# Editing a minibinder against a DUF6906 protein

Our target was a DUF6906 domain-containing protein from Bacillus infantis.

Target sequence: MSEEKKKRNKSEFPRWIELTYYDEKTGGILKYTGSAGDPNALFNLFDRLNLRKADVVQIFSNEHLIGEEEKNKLFDWVDKKRREKAEQMKNGKSPSRKQKEALQQANLDPAKHLIVKNLTKELHVINIETQRVAVIPA

Starting binder sequence: VEALKELVDEFYDLMMNAQEILDNWVDEVDDDEEGALEEKQRRQEIAHDIGHTMFKTYKRLKRLYKEAKREEEAAAA

Structure prediction before any mutation:
């Protein structure tokens, strides 16, 4: 009895997710539902749908409606994971002085970008905050 | 008890694989084609029905395993 009072981890998986959102591509409201098996699967769900917080109408997790404060925390977490993914998976490198100038000429912030491909005629760069990739002149 | 644990683990993997297949099936809808919204909605409804049934079944299997494990531990005490 008393040992069952141990604080449980509130991050329970798998979770059944129901996500109602505005879909820019079709111009309508869609509802994604599915199981998220772990935190990485949950992140991949939001990353795959490429949703902004403003596009999301409603979220249920394990059939409980997610309130506004919890939704804010969820999207803060998603944005953090997007940033970590950009730093880890692309083996991105800090831009050299010449590469920083190329970024500035393309109206991109050099402090927020990593170089993921350095080709003869072009640079492939990734924004560490948004995980958006851009191709700019080298 | 160990066979039941193996079944639970195998069902989990099947459930996750099915989820990915259903997600891709919805994504196959050409957004530029007339009626894309309605077709995506239709496919999402089907994916919901299948996925939710699998999720509930997994939860029941895991509950059965937890009960069997608890009984095993009680018998050992």
């Amino acid at each position: 009895m008393s040992e069952e009072k141990k604080k449980r981890n509130k991050s329970e998986f798998p979770r059944w997710i129901e996500l109602t959102y505005y879909d820019e591509k079709t111009g309508g409201i869609l509802k994604y539902t599915g199981s998220a098996g772990d935190p990485n699967a949950l992140f991949n769900l939001f990353d795959r749908l490429n949703l902004r917080k403003a596009d999301v109408v409603q979220i249920f997790s394990n059939e409980h409606l997610i309130g506004e404060e919890e939704k804010n925390k969820l999207f803060d977490w998603v944005d953090k994971k997007r940033r970590e993914k950009a730093e880890q998976m692309k083996n991105g490198k800090s831009p050299s002085r010449k590469q920083k100038e190329a970024l500035q000429q393309a109206n991109l912030d050099p402090a927020k970008h990593l170089i993921v491909k350095n080709l003869t005629k072009e640079l492939h760069v990734i924004n560490i905050e948004t995980q958006r990739v851009a191709v700019i002149p080298a | 008890v160990e066979a039941l644990k193996e079944l639970v683990d195998e069902f989990y993997d099947l459930m996750m694989n099915a989820q990915e297949i259903l997600d891709n099936w919805v994504d196959e809808v050409d957004d530029d084609e007339e009626g894309a919204l309605e077709e995506k909605q239709r496919r999402q409804e089907i994916a919901h029905d299948i996925g939710h049934t699998m999720f509930k079944t997994y939860k029941r299997l895991k509950r059965l395993y937890k009960e069997a494990k608890r009984e095993e531990e009680a018998a050992a005490a």

Every structure and binding outcome here came from computer prediction, and none was measured.

## 1. K40L

We began with K40L, which was predicted to fall far below the starting design. K40, on the binder's second helix, had rested against target L30, but the mutant had no reliable bound arrangement. Leucine ought to suit such a neighbor, so perhaps lysine's charge mattered, with target D23 nearby.

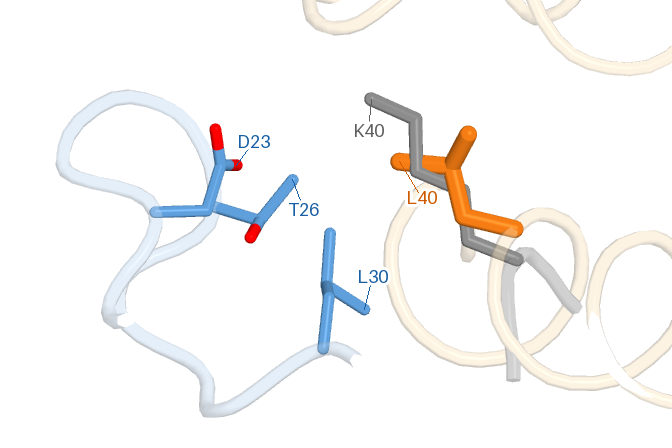
Binder edit K40L near target D23, T26 and L30, with the old side chain gray, the new one orange and target residues blue. Dashes in these pictures mark polar contacts in a single prediction; the description keeps to bonds found in a majority of the models.

## 2. Q19R and F55L

Together, Q19R and F55L sharply reduced predicted affinity. On the first helix, Q19 had touched target G34 and hydrogen-bonded to the S35 backbone. On the second, F55 had covered target P14, R15 and W16. The mutant could not be placed with confidence, and either the longer, charged arginine or the missing ring could have been responsible.

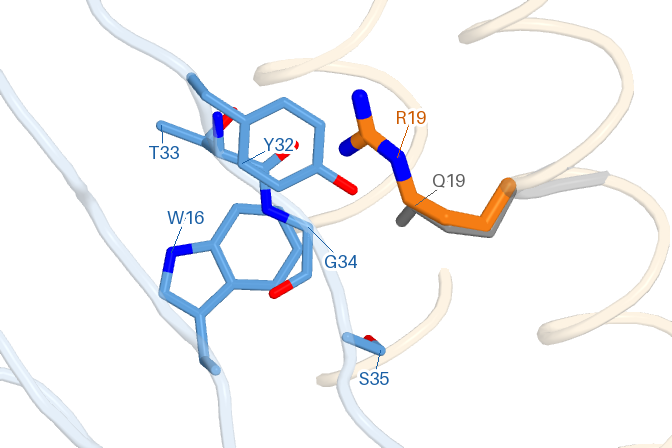
Binder edit Q19R, superimposed on the earlier design, near target W16, Y32, T33, G34 and S35.

## 3. D27Y and Q44W

With D27Y and Q44W, the modelled binder appeared to hold on far less tightly. Binder D27 had formed a salt bridge with target R48, while Q44 had touched target L30 and hydrogen-bonded to the K31 backbone. We had traded two polar residues for bulky rings, and without a dependable complex we could not separate their effects.

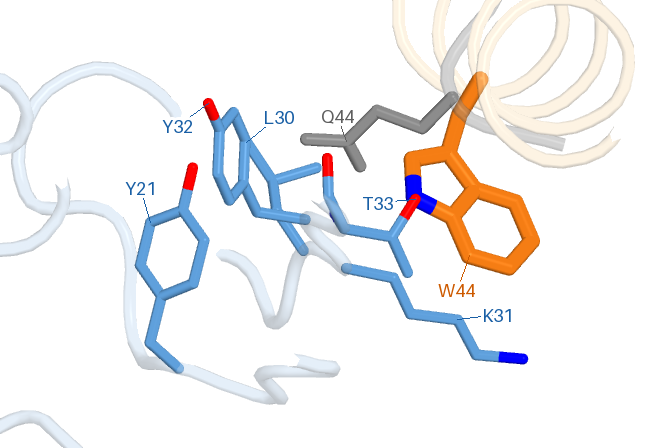
Binder edit Q44W near target Y21, L30, K31, Y32 and T33.

## 4. D23F and Q44M

Introducing D23F and Q44M lowered predicted binding severely, again leaving the placement uncertain. Binder D23, on the first helix, had hydrogen-bonded to target Y32 and paired with R48. Phenylalanine could do neither, and methionine lacked the amide of binder Q44. Either loss might have been enough.

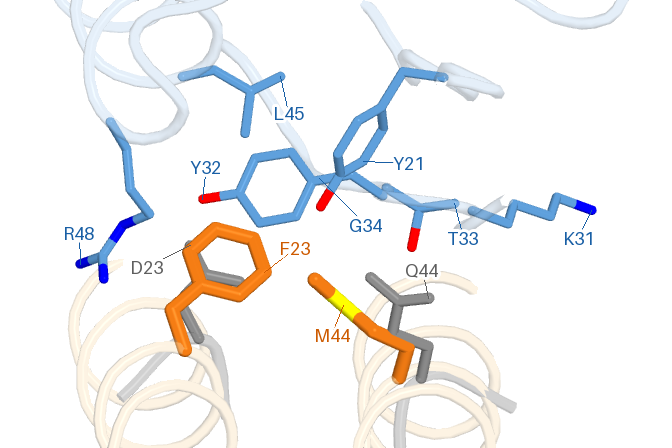
Binder edits D23F and Q44M near target Y21, Y32, T33 and R48.

## 5. F11Y

The F11Y mutant was predicted to bind better and became the current lead. This edit added a hydroxyl on the first helix, yet neither ring made steady contact with the target. The contacts, then, did not explain the gain.

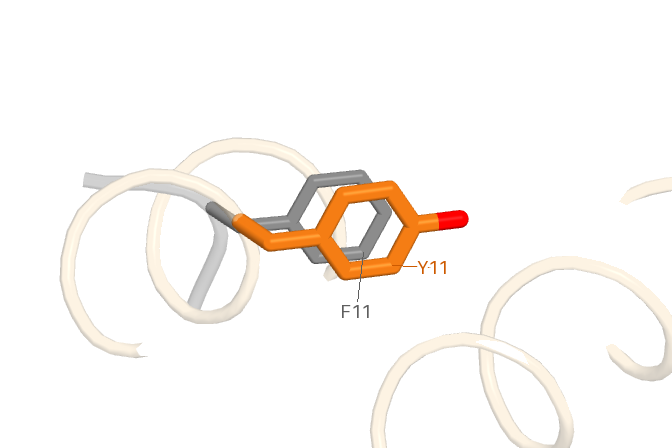
Binder edit F11Y, with no target residue close enough to be drawn.

## 6. Q44N and Y58K

Placed in the current lead, Q44N and Y58K seemed unfavorable to predicted binding. The shorter asparagine kept the hydrogen bond to the target's K31 backbone but no longer nestled against L30 and K31. Farther along the second helix, lysine only grazed target P14, where tyrosine had sat snugly. Reduced packing at either site was a plausible cause.

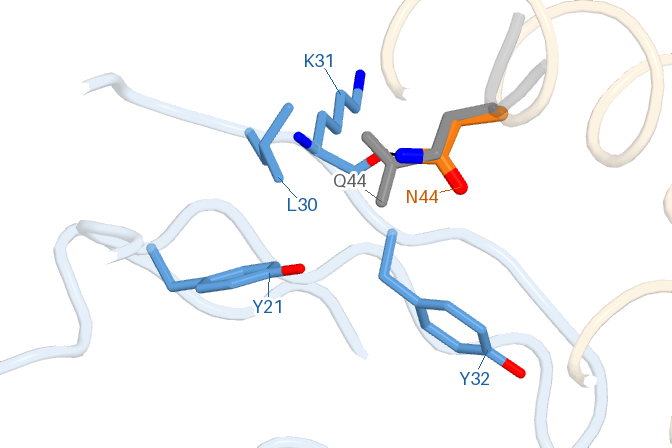
Binder edit Q44N near target Y21, L30, K31 and Y32.

## 7. L37F and Y58F

Next came L37F with Y58F, a pair that greatly underperformed the current lead in the prediction. Early in the second helix, F37 kept leucine's contacts with target T26, G28 and L30 and added I29, while F58 still met target P14. Binder D31 even gained a salt bridge with target K25.

However, binder Q41 lost its hydrogen bond to the target's I29 backbone. The larger residue at 37 may have disturbed that fit, though we could not rule out the hydroxyl missing from 58.

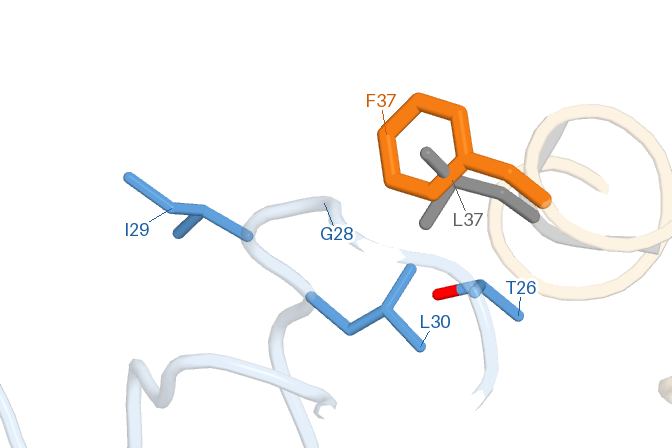
Binder edit L37F near target T26, G28, I29 and L30.

## 8. L37E and F55Y

Combining L37E with F55Y cut computed affinity steeply, and no trustworthy complex emerged. Glutamate brought a charge where leucine had leaned on target T26, G28 and L30, and tyrosine added a hydroxyl to the ring over target P14, R15 and W16. Burying a charge is usually costly, but this mutant alone could not assign the blame.

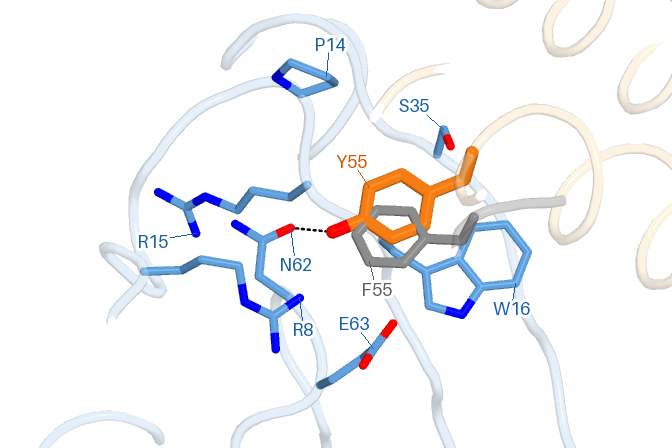
Binder edit F55Y near target P14, R15, W16, S35 and N62.

## 9. Q41R and H52F

With Q41R and H52F, the binder appeared to grip more tightly in the model, and both edits joined F11Y in the current lead. R41 preserved the hydrogen bond to the target's I29 backbone. F52, on the same helix, gave up histidine's hydrogen bond to target E63 but stayed against W16.

Elsewhere, binder K40 picked up target T26, and Q44 lost contact with target L30. A more hydrophobic ring may have suited the tryptophan, but we could not credit either edit alone.

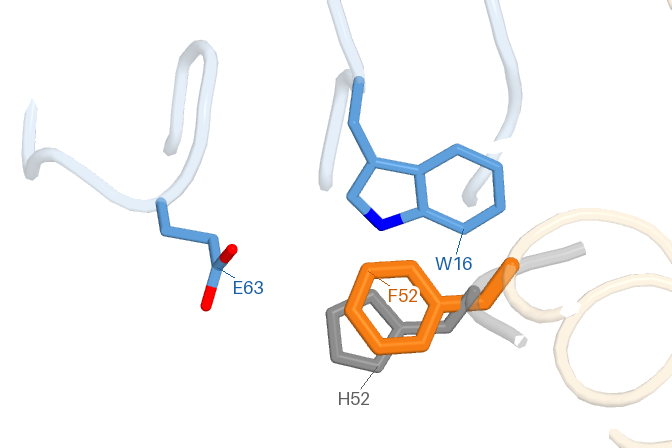
Binder edit H52F near target W16 and E63.

## 10. H48D

Introducing H48D drove predicted binding far down. Binder H48, midway along the second helix, had touched both W16 and T33 of the target. Aspartate kept the contact and hydrogen bond with T33 but lost W16. Binder Q44 also shifted, exchanging its hydrogen bonds to target Y21 and the K31 backbone for one to the T33 backbone. A small, charged group was apparently a poor substitute for a ring beside tryptophan.

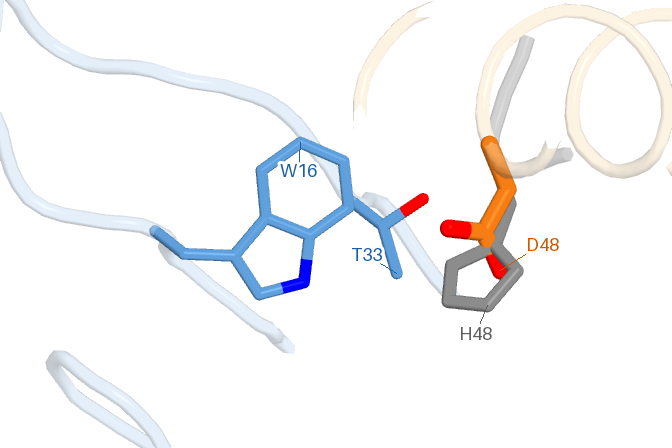
Binder edit H48D near target W16 and T33.

## 11. Q44K

The Q44K mutant was expected to bind much worse. In the current lead, Q44 hydrogen-bonded to both target Y21 and the K31 backbone. Lysine kept the backbone bond and lay against L30 and K31, but lost Y21. Binder L37 also left target G28, and binder K40 lost a salt bridge with target D23.

Here we finally had position 44 on its own. Glutamine's length and neutral amide seemed to fit particularly well, consistent with the earlier mutants carrying tryptophan, methionine or asparagine.

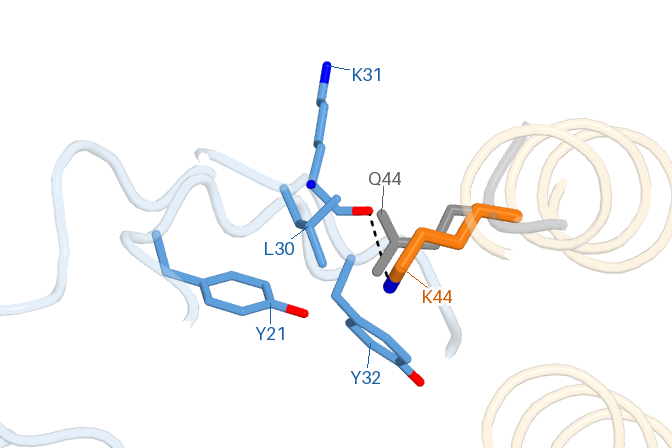
Binder edit Q44K near target Y21, L30, K31 and Y32.

## 12. D31G

D31G seemed inconsequential for predicted binding, and we did not carry it forward at this point. In the loop between the binder's helices, D31 had touched target K25 while sitting near the like charge of target D23. Glycine removed that clash of charges and merely brushed K25 and T26. Meanwhile, binder K40 lost its links to target D23 and T26, so benefits and costs may have cancelled.

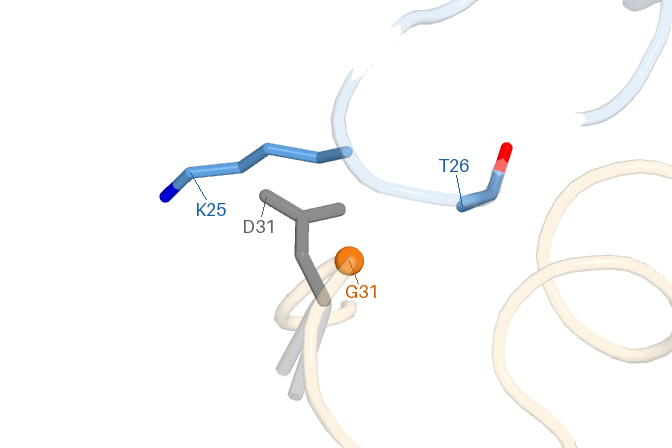
Binder edit D31G near target K25 and T26.

## 13. F55Y

On its own, F55Y roughly matched the current lead in the prediction and was not kept. Tyrosine stayed on target P14 and W16, lost R15 and added a hydrogen bond to N62. Binder Y12 lost its bond to the target's G37 backbone, and Q19 lost some contact with target S35.

Since the hydroxyl was tolerated, L37E became the likelier culprit in mutant 8, although that pair had been tested in an earlier lead.

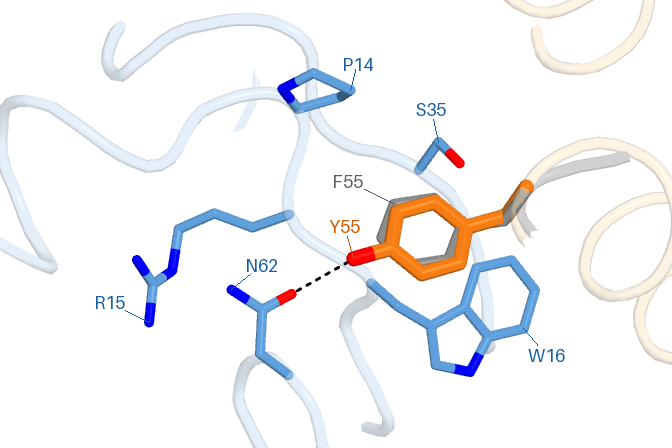
Binder edit F55Y near target P14, R15, W16, S35 and N62.

## 14. G51R and F52L

The pair G51R and F52L reduced modelled affinity. Binder G51 had hardly reached target W16, whereas arginine lay against W16 and Y32 and hydrogen-bonded to Y32 and the T33 backbone. L52 still touched W16.

The first helix shifted its contacts too, gaining a salt bridge from E20 to target R48, among others, while Y12 and M15 came off target P14 and M16 came off target S35. Notice that the new bonds brought no net benefit. The cost may have come from those lost contacts or from the missing ring at 52.

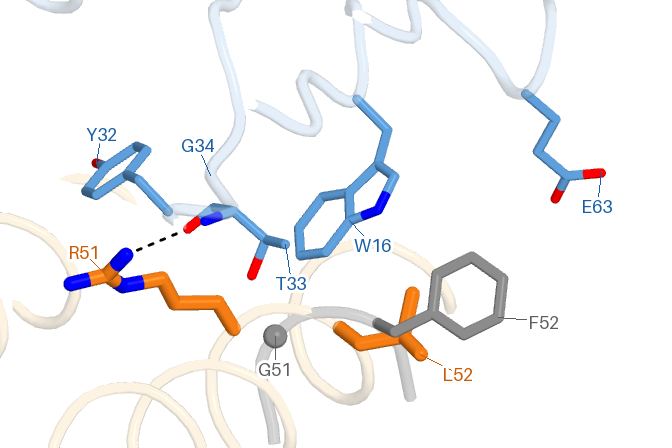
Binder edits G51R and F52L near target W16, Y32, T33, G34 and E63.

## 15. Y12I and K40R

With Y12I and K40R, the binder appeared far weaker in the prediction and sat differently on the target. Binder Y12 had rested on target P14 and hydrogen-bonded to the G37 backbone, but I12 ended up by target V57 and Q58. K40 had engaged target D23, T26 and L30, while R40 found no lasting partner. Arginine preserved the charge, which made the lost tyrosine a tempting explanation, but neither edit was isolated.

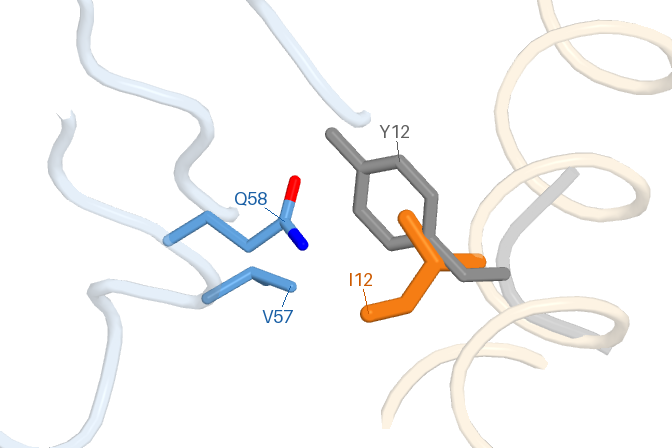
Binder edit Y12I, with the two binders superimposed, near target V57 and Q58.

## 16. F52K

Introducing F52K lowered expected binding drastically and also moved the binder. Phenylalanine had rested on target W16, whereas lysine only skimmed target Y22 and G27. A flexible, charged side chain probably could not replace the flat face that histidine and phenylalanine had both offered to W16.

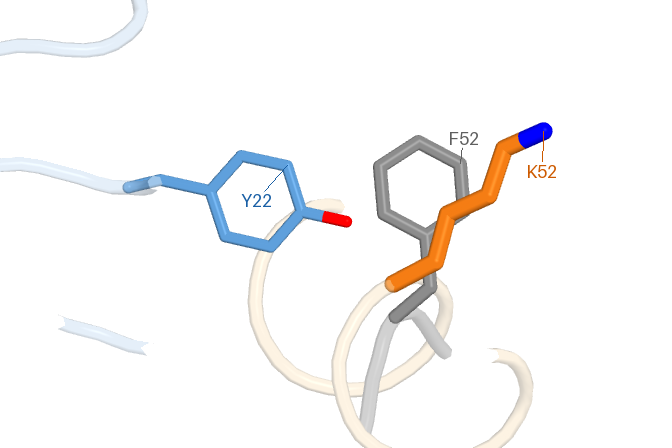
Binder edit F52K, with the two binders superimposed, near target Y22.

## 17. M16H and D31G

The mutant with M16H and D31G was predicted to bind better, and we carried both edits into the current lead. On the first helix, H16 kept methionine's contact with target S35 and added a hydrogen bond to it. Binder F55 also reached S35, while M15 left target P14.

G31 behaved as before, with binder K40 again losing target D23 and T26. Because D31G alone had been neutral in the same background, the gain probably came from histidine, a polar partner for the serine.

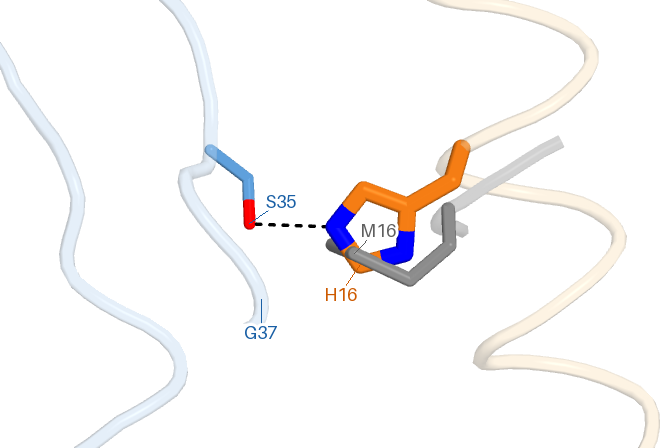
Binder edit M16H near target S35 and G37.

## 18. K59H and K62L

In the current lead, K59H and K62L seemed unfavorable to computed binding. Late in the second helix, K59 had formed a salt bridge with target E12, but the mostly uncharged histidine only grazed P14. Binder K62 had lightly touched target F13 and P14, and leucine held no steady contact. Binder Q19 also lost packing against target S35. The broken salt bridge was the most obvious suspect, though the edits came together.

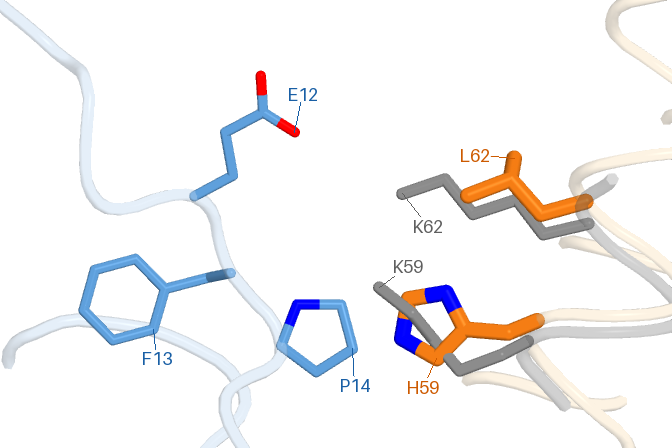
Binder edits K59H and K62L near target E12, F13 and P14.

## 19. F52M

F52M fell far short of the current lead in the prediction, leaving no convincing placement. Methionine is hydrophobic, but it lacks the ring that F52 had laid against target W16. Alongside the lysine mutant and the less clear-cut leucine one, this suggested that an aromatic shape mattered here.

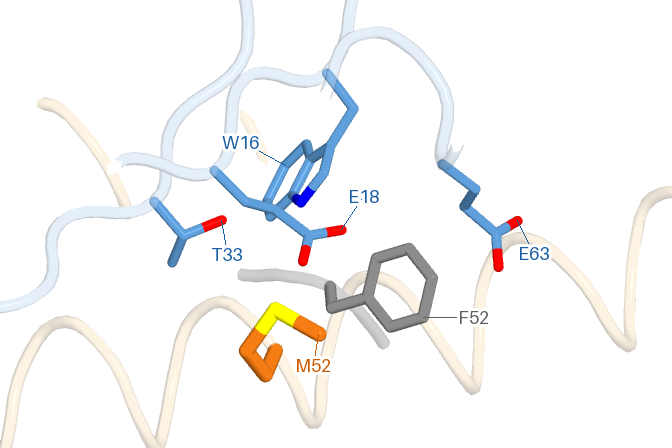
Binder edit F52M near target W16, E18, T33 and E63.

## What this target wants

Our best design was mutant 17, carrying F11Y, M16H, D31G, Q41R and H52F. It was predicted to bind far better than the starting design, with a confidently modelled interface.

Final binder sequence: VEALKELVDEYYDLMHNAQEILDNWVDEVDGDEEGALEEKRRRQEIAHDIGFTMFKTYKRLKRLYKEAKREEEAAAA

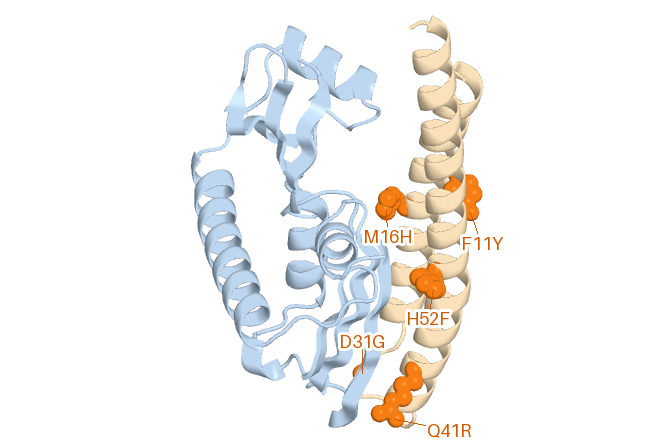
The whole final complex, with the target pale blue, the binder pale orange and side chains that differ from the start as orange spheres.

So what did the predictions favor? Around target P14 and W16, they favored rings on the binder: Y12 and Y58 on the proline, H48 and F52 on the tryptophan, and phenylalanine or tyrosine at 55 spanning both.

Along the target strand from I29 to S35, they favored well-fitted hydrogen-bonding side chains. Binder R41 met the I29 backbone, Q44 bridged Y21 and the K31 backbone, H48 bonded to T33, and H16 and Q19 engaged S35. Binder L37 and K40 supplied packing against target L30.

The favored design also paired opposite charges, with binder D23 and D27 on target R48, and binder K59 on target E12. These assignments, like those for 12, 19, 37, 41 and 58, rested on paired edits and were less certain. Tyrosine at binder position 11 helped for reasons the contacts did not reveal.

Finally, the predictions argued against removing the rings at binder positions 48 and 52, replacing Q44 or putting leucine at 40, and more tentatively against extra bulk or negative charge at 37. They also discouraged chasing new contacts at the expense of those already holding the two helices on the target.